A tryptophan on a helix is the most distinctive residue of this site on the target, a bacterial toxin. The site also takes in a second helix and a strand near the start of the chain. The binder is a nanobody, with binding loops CDR1, CDR2 and CDR3.

Target sequence: MTLYVLRPRAQRDIEEIWDYTAATWSVAQAEAYIRQIQRSFEMLADDPRRGRNCEDIRAGYRRFRTGSHFIFYRTLEDGVDIVRILHQSMDFEQHL

Starting nanobody: AVQLQASGGGFVQPGGSLRLSCAASGFTVFLRVIGWFRQAPGKEREFVSYINGVDGSTYYEDSVKGRFTISRDNSKNTVYLQMNSLRAEDTATYYCAAAPYSYGRRSPEDYDYWGQGTQVTVSS

Folding the sequences together gives this model.
């Protein structure tokens, strides 16, 4: 079975996305959006090549768009290591 | 501050039922893995069950499958362990613990926040 894990910073990223989405729209919309992001984690764990290589930002990283965010991850032997989840408007180089 | 408060323990006869509660503050249970562990005197703390954060999937130690059900209520920020068909060997102090999202496993070392225990005693 393929796996995904979140680094501590990615855990904080998803918590911040929850806080922002719940405050801006609703708890229900935050749940739905986080489930969409979680489904993306599962898809990447099953097929890590779905994301694009981002060697120009950080060697060995890949990125995948989900909603208004990008998931930054590295491939593991048995899945993916979720490094960050950053809003599309952010300067990725400064935050990776 | 992050806190987990386990409650609902007590004395029951064999075959009886109890529902344990694990109320969280300082984080949302939706974004964490919440696990139940138990420890009888003189024994190591053993895994009972966990519920994964967002996807809500559950896992049970073999000795409790079919008898125990873990669930959650996000509006109350609480996880429950419904324990049915209780047996003397279920007697233990029960602990709830939290781990990062998508990380929950059977090992106590995977959990970074722990509640105080609640005693469950099953006896005639």
């Amino acid at each position: 079975m393929t796996l995904y894990v979140l680094r501590p910073r990615a855990q904080r990223d998803i918590e911040e996305i929850w806080d922002y989405t719940a405050a801006t729209w609703s708890v229900a919309q935050a749940e739905a959006y986080i489930r969409q992001i979680q489904r993306s984690f599962e898809m990447l764990a099953d097929d890590p090549r779905r994301g694009r290589n981002c060697e120009d930002i950080r060697a060995g990283y890949r990125r995948f768009r989900t909603g208004s965010h990008f998931i930054f991850y590295r491939t593991l032997e048995d899945g993916v290591d979720i490094v960050r989840i950053l809003h599309q408007s952010m300067d990725f180089e400064q935050h990776l | 501050a992050v806190q987990l408060q386990a409650s609902g323990g007590g004395f029951v006869q064999p075959g009886g039922s109890l529902r344990l509660s694990c109320a969280a503050s300082g984080f949302t249970v939706f974004l964490r893995v919440i696990g139940w562990f138990r420890q009888a005197p003189g024994k190591e703390r053993e895994f009972v069950s966990y519920i994964n954060g967002v996807d809500g999937s559950t896992y049970y130690e073999d000795s409790v499958k079919g008898r125990f059900t873990i669930s959650r209520d996000n509006s109350k920020n609480t996880v429950y362990l419904q324990m049915n068909s209780l047996r003397a060997e279920d007697t233990a102090t029960y602990y709830c613990a939290a781990a990062p999202y998508s990380y929950g496993r059977r090992s106590p070392e995977d959990y970074d926040y722990w509640g105080q225990g609640t005693q469950v005693t099953v006896s005639s």

Residues are numbered sequentially along each chain, not by an antibody scheme. Every structure and binding outcome described here is computed, and none is measured. Each trial alters the working design, the best nanobody so far, and is compared with it.

## Trial 1: F30L and L31K

What happens when CDR1 takes F30L and L31K? The starting nanobody has no reliably modelled position on the toxin, so the partners of F30 and L31 are unknown.

Result: Predicted affinity is lower. The variant cannot be placed reliably either, so contacts do not explain the drop.

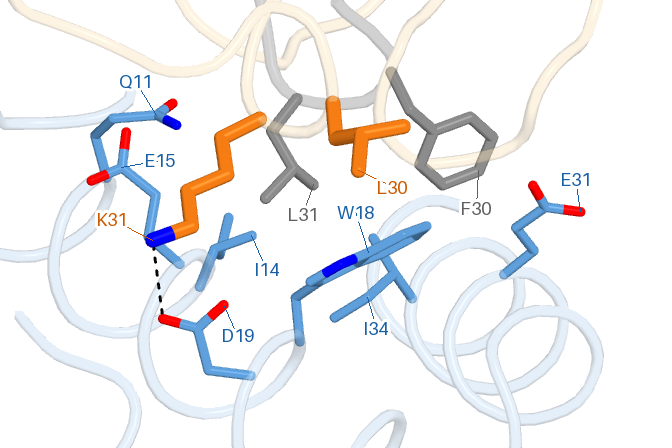
F30L and L31K, with old side chains in gray and new ones in orange, near target residues in blue, including E15, W18 and I34. These views use one predicted model apiece and draw its polar contacts as dashes; the text goes by what most predictions agree on, which may be fewer bonds.

## Trial 2: V54Y and S102A

How does the nanobody fare with V54Y in CDR2 and S102A in CDR3? Neither original residue has a known partner.

Result: The pair comes out behind in the prediction. One change adds a ring and the other removes a hydroxyl, but with placement still uncertain, neither can be singled out.

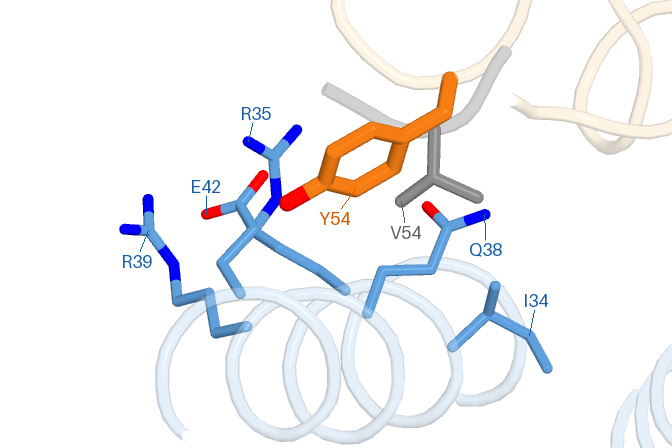
V54Y with target residues I34, R35, Q38, R39 and E42.

## Trial 3: F30Y and L31Y

What do two tyrosines, F30Y and L31Y, do in CDR1, where contacts are still undefined?

Result: Predicted affinity is lower than for the starting design. No dependable binding position emerges to show why.

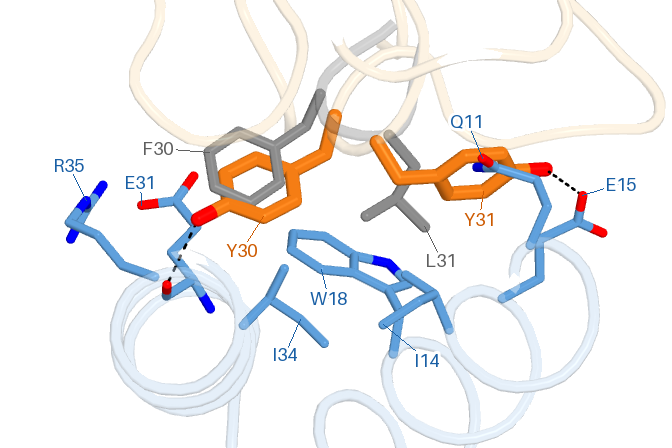
F30Y and L31Y amid target residues including Q11, W18, I34 and R35.

## Trial 4: F30V

What follows from F30V alone, which swaps a ring with no known partner for a small branched side chain?

Result: The variant comes out behind in the prediction. Its placement remains unclear, though this single change suggests that phenylalanine suits the position better than valine.

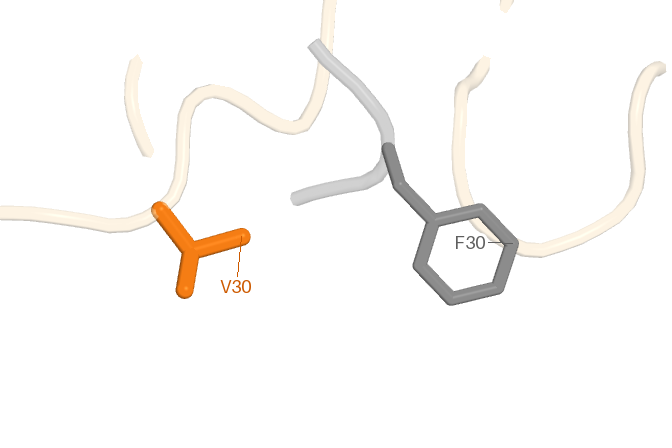
F30V, with the old binder overlaid on the new pose and no target residue near enough to draw.

## Trial 5: R105H

Does R105H in CDR3 make a difference? The arginine has no assignable contacts at this stage.

Result: Predicted affinity is essentially unchanged, and the complex remains poorly defined. The starting nanobody stays the working design.

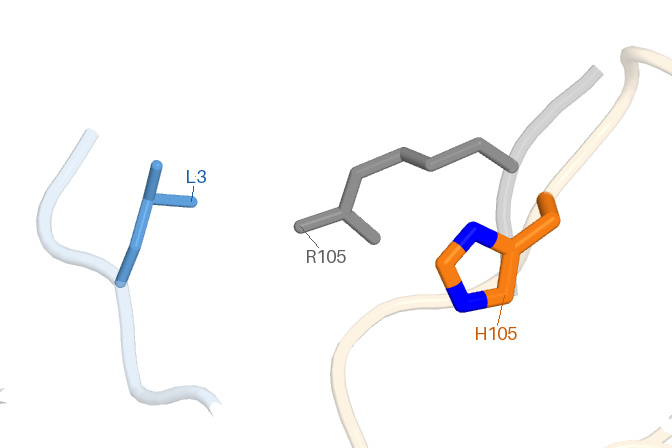
R105H beside target residue L3.

## Trial 6: S102G and Y103T

What happens when S102G and Y103T shrink two CDR3 neighbours, both without established partners?

Result: Predicted affinity is far higher, and both changes enter the working design. The nanobody now has a defined position. Its T103 rests against target L3 and Y4, pairs backbone to backbone with Y4, and also hydrogen bonds to that backbone through its side chain. Binder G102 only grazes target Y4 and V5.

Glycine probably lets the loop approach the target strand, while threonine favors the extended shape needed to pair with it. This trial cannot divide the credit.

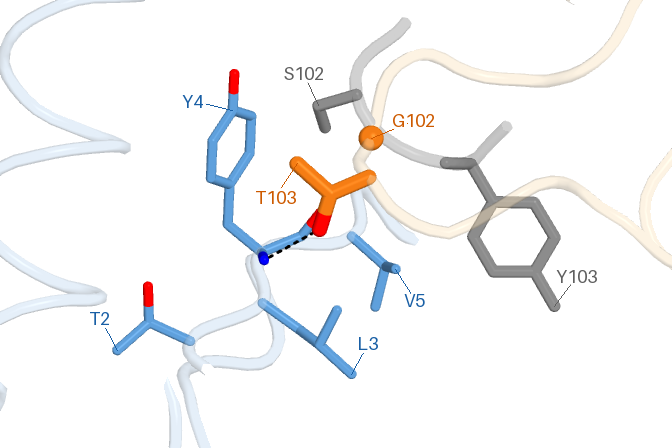
S102G and Y103T along target T2, L3, Y4 and V5, with the old binder overlaid on the new pose.

## Trial 7: T28R

In CDR1, T28 just brushes the target's tryptophan, W18. What does T28R do?

Result: It comes out ahead in the prediction and is carried forward. Binder R28 lies against target W18. The longer side chain probably covers more of the ring, and aromatic faces generally welcome a positive charge.

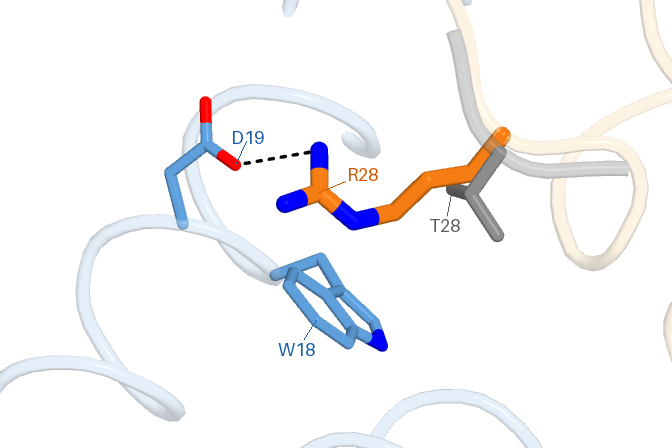
T28R next to target W18 and D19.

## Trial 8: R32Y and Y101L

How do R32Y and Y101L fare together? In CDR1, R32 touches target Q11 and forms a salt bridge with E15. In CDR3, Y101 contacts target Y4, L6, Q38 and F41, and its backbone hydrogen bonds to Q11 and the backbone of L6.

Result: Predicted affinity is higher, and the working design takes both changes. Binder Y32 packs against target Q11 and E15 and hydrogen bonds to E15. Binder L101 keeps the backbone bonds but packs only against target L6, while binder N52 gains a hydrogen bond to target Q38.

The new ring may fit the helix better, or the smaller leucine may free target Q38 for CDR2. Neither effect is isolated.

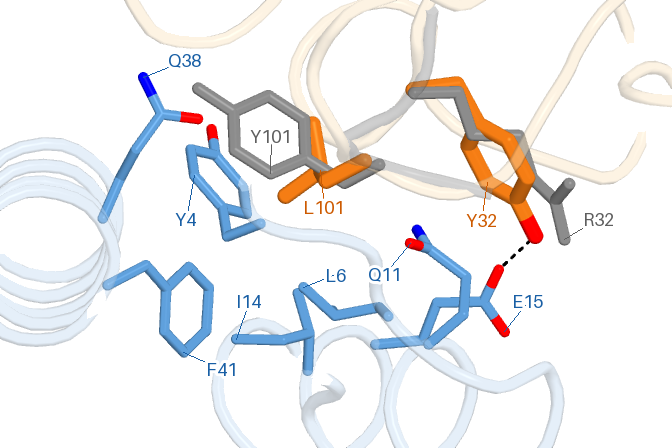
R32Y and Y101L with target residues including L6, Q11, E15 and Q38.

## Trial 9: G102Y

Binder G102 makes only glancing contact with target Y4 and V5. What happens with G102Y?

Result: The variant comes out far behind in the prediction, so glycine stays. The tyrosine packs against target V5, but binder R105 loses its own contact there, and binder N52 loses its bond to target Q38. A ring here probably crowds the strand and shifts the nanobody, or the loop may need glycine's flexibility.

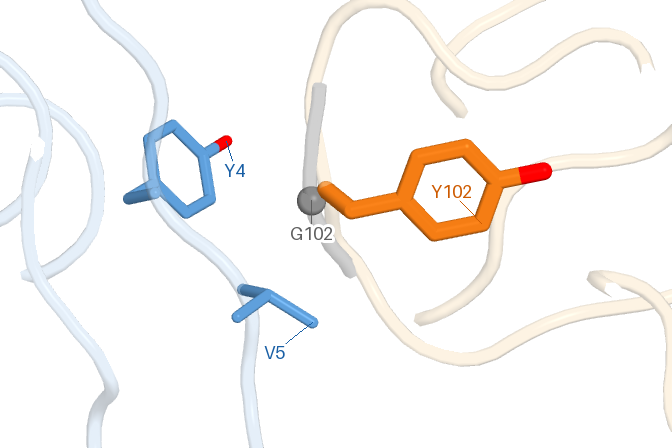
G102Y beside target Y4 and V5.

## Trial 10: V54Y and L101F

What comes of the aromatic pair V54Y and L101F? Binder V54 sits against target I34, R35 and Q38. Binder L101 touches target L6 and bonds through its backbone to L6 and Q11.

Result: Predicted affinity is far lower. Binder Y54 hydrogen bonds to target R35 and Q38 but packs only against Q38. Binder F101 reaches target I34 but loses the backbone bond to L6. Binder N52 and D55 both lose their bonds to target Q38. The added bulk may displace the loops, though either change could be responsible.

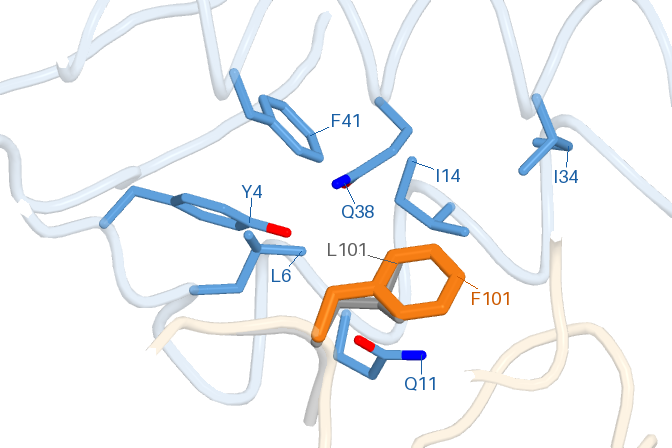
L101F among target residues including Y4, L6, Q11 and I34.

## Trial 11: G102Y and R105M

What if G102Y is paired with R105M? Binder G102 skims target Y4 and V5, and binder R105 leans on V5.

Result: This pair comes out far behind in the prediction. Binder Y102 again meets target V5, M105 finds no lasting partner, and the bond from binder N52 to target Q38 disappears. G102Y alone gives a large drop, so methionine evidently does not rescue it.

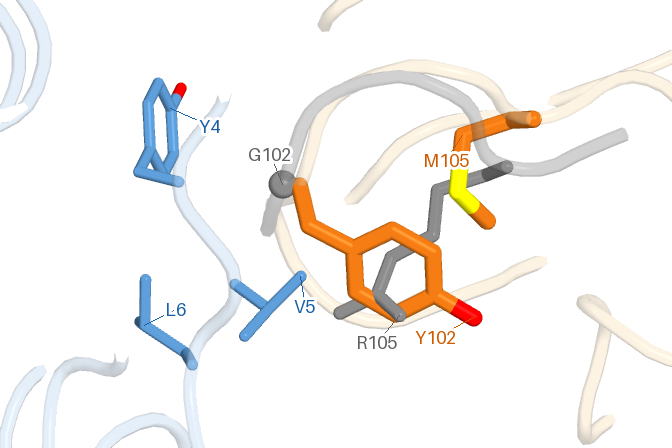
G102Y and R105M with target Y4, V5 and L6.

## Trial 12: L31Y and L101I

How do L31Y and L101I compare with the two leucines? Binder L31 nestles among target I14, E15, W18 and I34, and binder L101 lies along target L6. Both backbones bond to target Q11.

Result: Predicted affinity is lower. The backbone bonds survive, and binder I101 adds contact with target Y4. However, binder Y31 misses target I34, and a salt bridge that the working design makes from R28 to target D19 is lost. Tyrosine may fit less well between the helices, although isoleucine could share the blame.

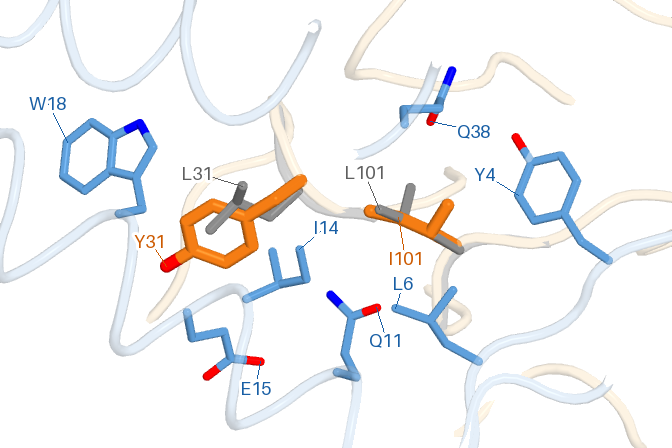
L31Y and L101I with target residues including Y4, L6, I14 and W18.

## Trial 13: L31M and R105W

What is the effect of L31M with R105W? Binder L31 spans both target helices, and binder R105 rests on target V5.

Result: The prediction puts this variant far behind. Binder M31 keeps the contacts with the first helix but loses target I34, and W105 makes no stable contact. Binder L101 gains contact with target Y4 but loses its backbone bond to L6, while binder T103 loses its side-chain bond to target Y4. Loosened strand pairing may explain the size of the drop.

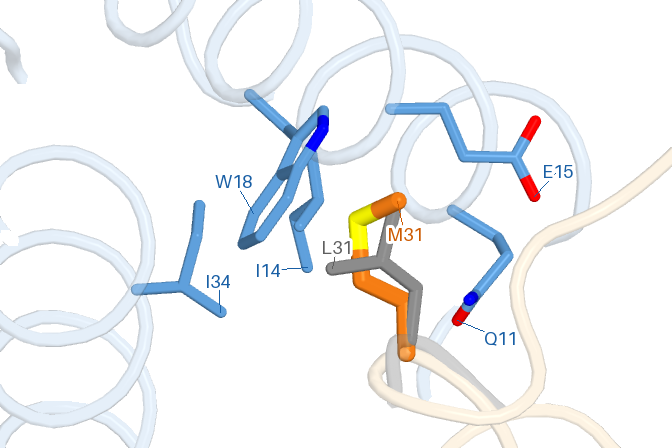
L31M with target Q11, I14, E15, W18 and I34.

## Trial 14: F30G and R105G

What happens with two glycines, F30G and R105G? Binder F30 lies against target W18, E31, I34 and R35, and binder R105 against target V5.

Result: Predicted affinity is lower. Neither glycine holds a contact with the toxin, and binder L101 loses its backbone bond to target L6. Lost packing is the likely cost, in keeping with the earlier results for replacing binder F30.

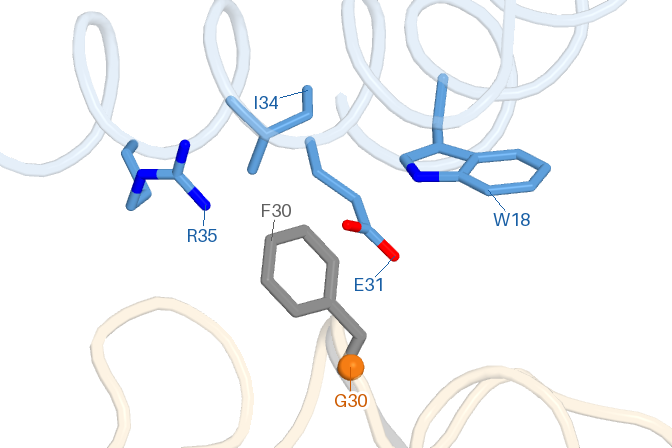
F30G facing target W18, E31, I34 and R35.

## Trial 15: R28K and V54A

How does the design respond to R28K and V54A? Binder R28 covers target W18 and forms a salt bridge with D19. Binder V54 contacts target I34, R35 and Q38.

Result: The variant comes out behind in the prediction. Binder K28 still touches target W18 but lacks the salt bridge, despite keeping the charge. Binder A54 makes only a backbone hydrogen bond to target R35. Both replacements may lack the necessary reach.

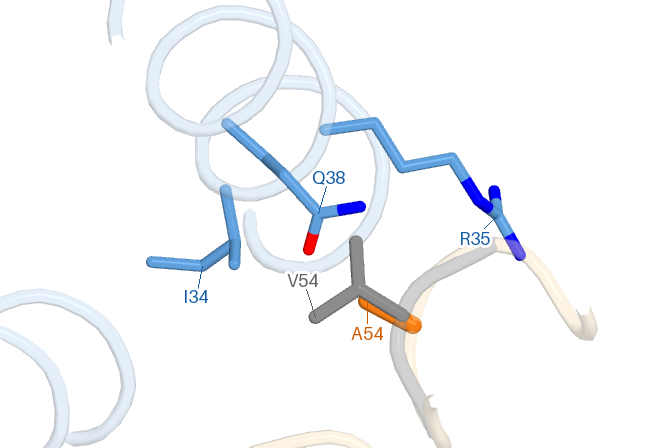
V54A with target I34, R35 and Q38.

## Trial 16: V54H and T103S

What do V54H and T103S bring? Binder V54 meets target I34, R35 and Q38, while binder T103 packs against target L3 and Y4 and hydrogen bonds to the Y4 backbone.

Result: Predicted affinity is far lower. Binder H54 bonds through its backbone to target R35 but packs only against Q38. Binder S103 keeps the hydrogen bonds to target Y4 but no longer packs against it. Binder N52 and D55 let go of target Q38, and binder R105 of target V5. Histidine may disturb CDR2, and threonine's methyl group may help seat CDR3.

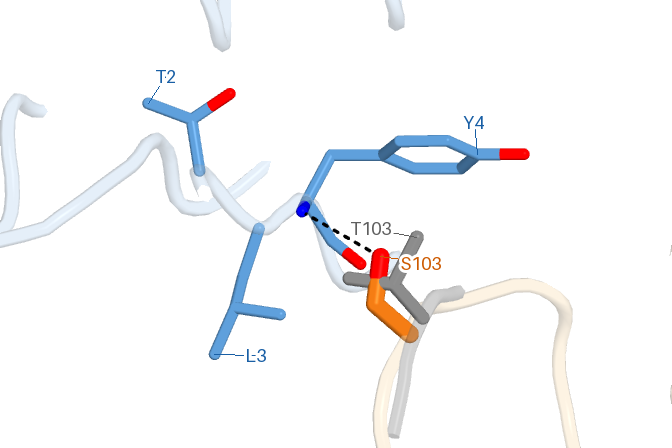
T103S beside target T2, L3 and Y4.

## What the target wants

The best design overall comes from trial 8 and carries T28R, R32Y, Y101L, S102G and Y103T. Its predicted affinity is far higher than that of the start, and its interface is modelled with confidence.

Final nanobody: AVQLQASGGGFVQPGGSLRLSCAASGFRVFLYVIGWFRQAPGKEREFVSYINGVDGSTYYEDSVKGRFTISRDNSKNTVYLQMNSLRAEDTATYYCAAAPLGTGRRSPEDYDYWGQGTQVTVSS

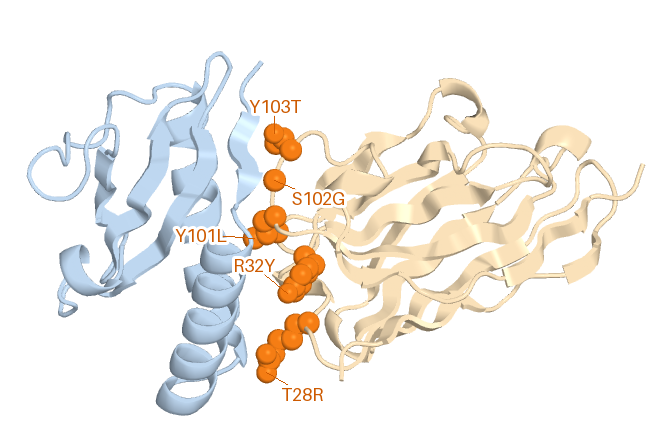
The final complex, with the target pale blue, the binder pale orange and the side chains that differ from the start as orange spheres.

The predictions favor a CDR3 that pairs with the target strand: leucine at 101 against target L6, glycine at 102, and threonine at 103 against target L3 and Y4. Binder R105 adds contact with target V5, though its own value is uncertain.

On the helices, they favor hydrophobic F30 and L31 in the binder against target W18 and I34, with binder R28 reaching target W18 and D19 and binder Y32 meeting target Q11 and E15. In CDR2, a compact valine at 54 fits the second helix while N52 and D55 hydrogen bond to target Q38.

The predictions disfavor tyrosine at binder position 102 and replacements for F30. On the weaker evidence of paired changes, they also disfavor replacing L31 or making V54 larger or smaller. An added contact is no guarantee of higher predicted affinity, especially when hydrogen bonds to the target's strand or Q38 are lost in exchange.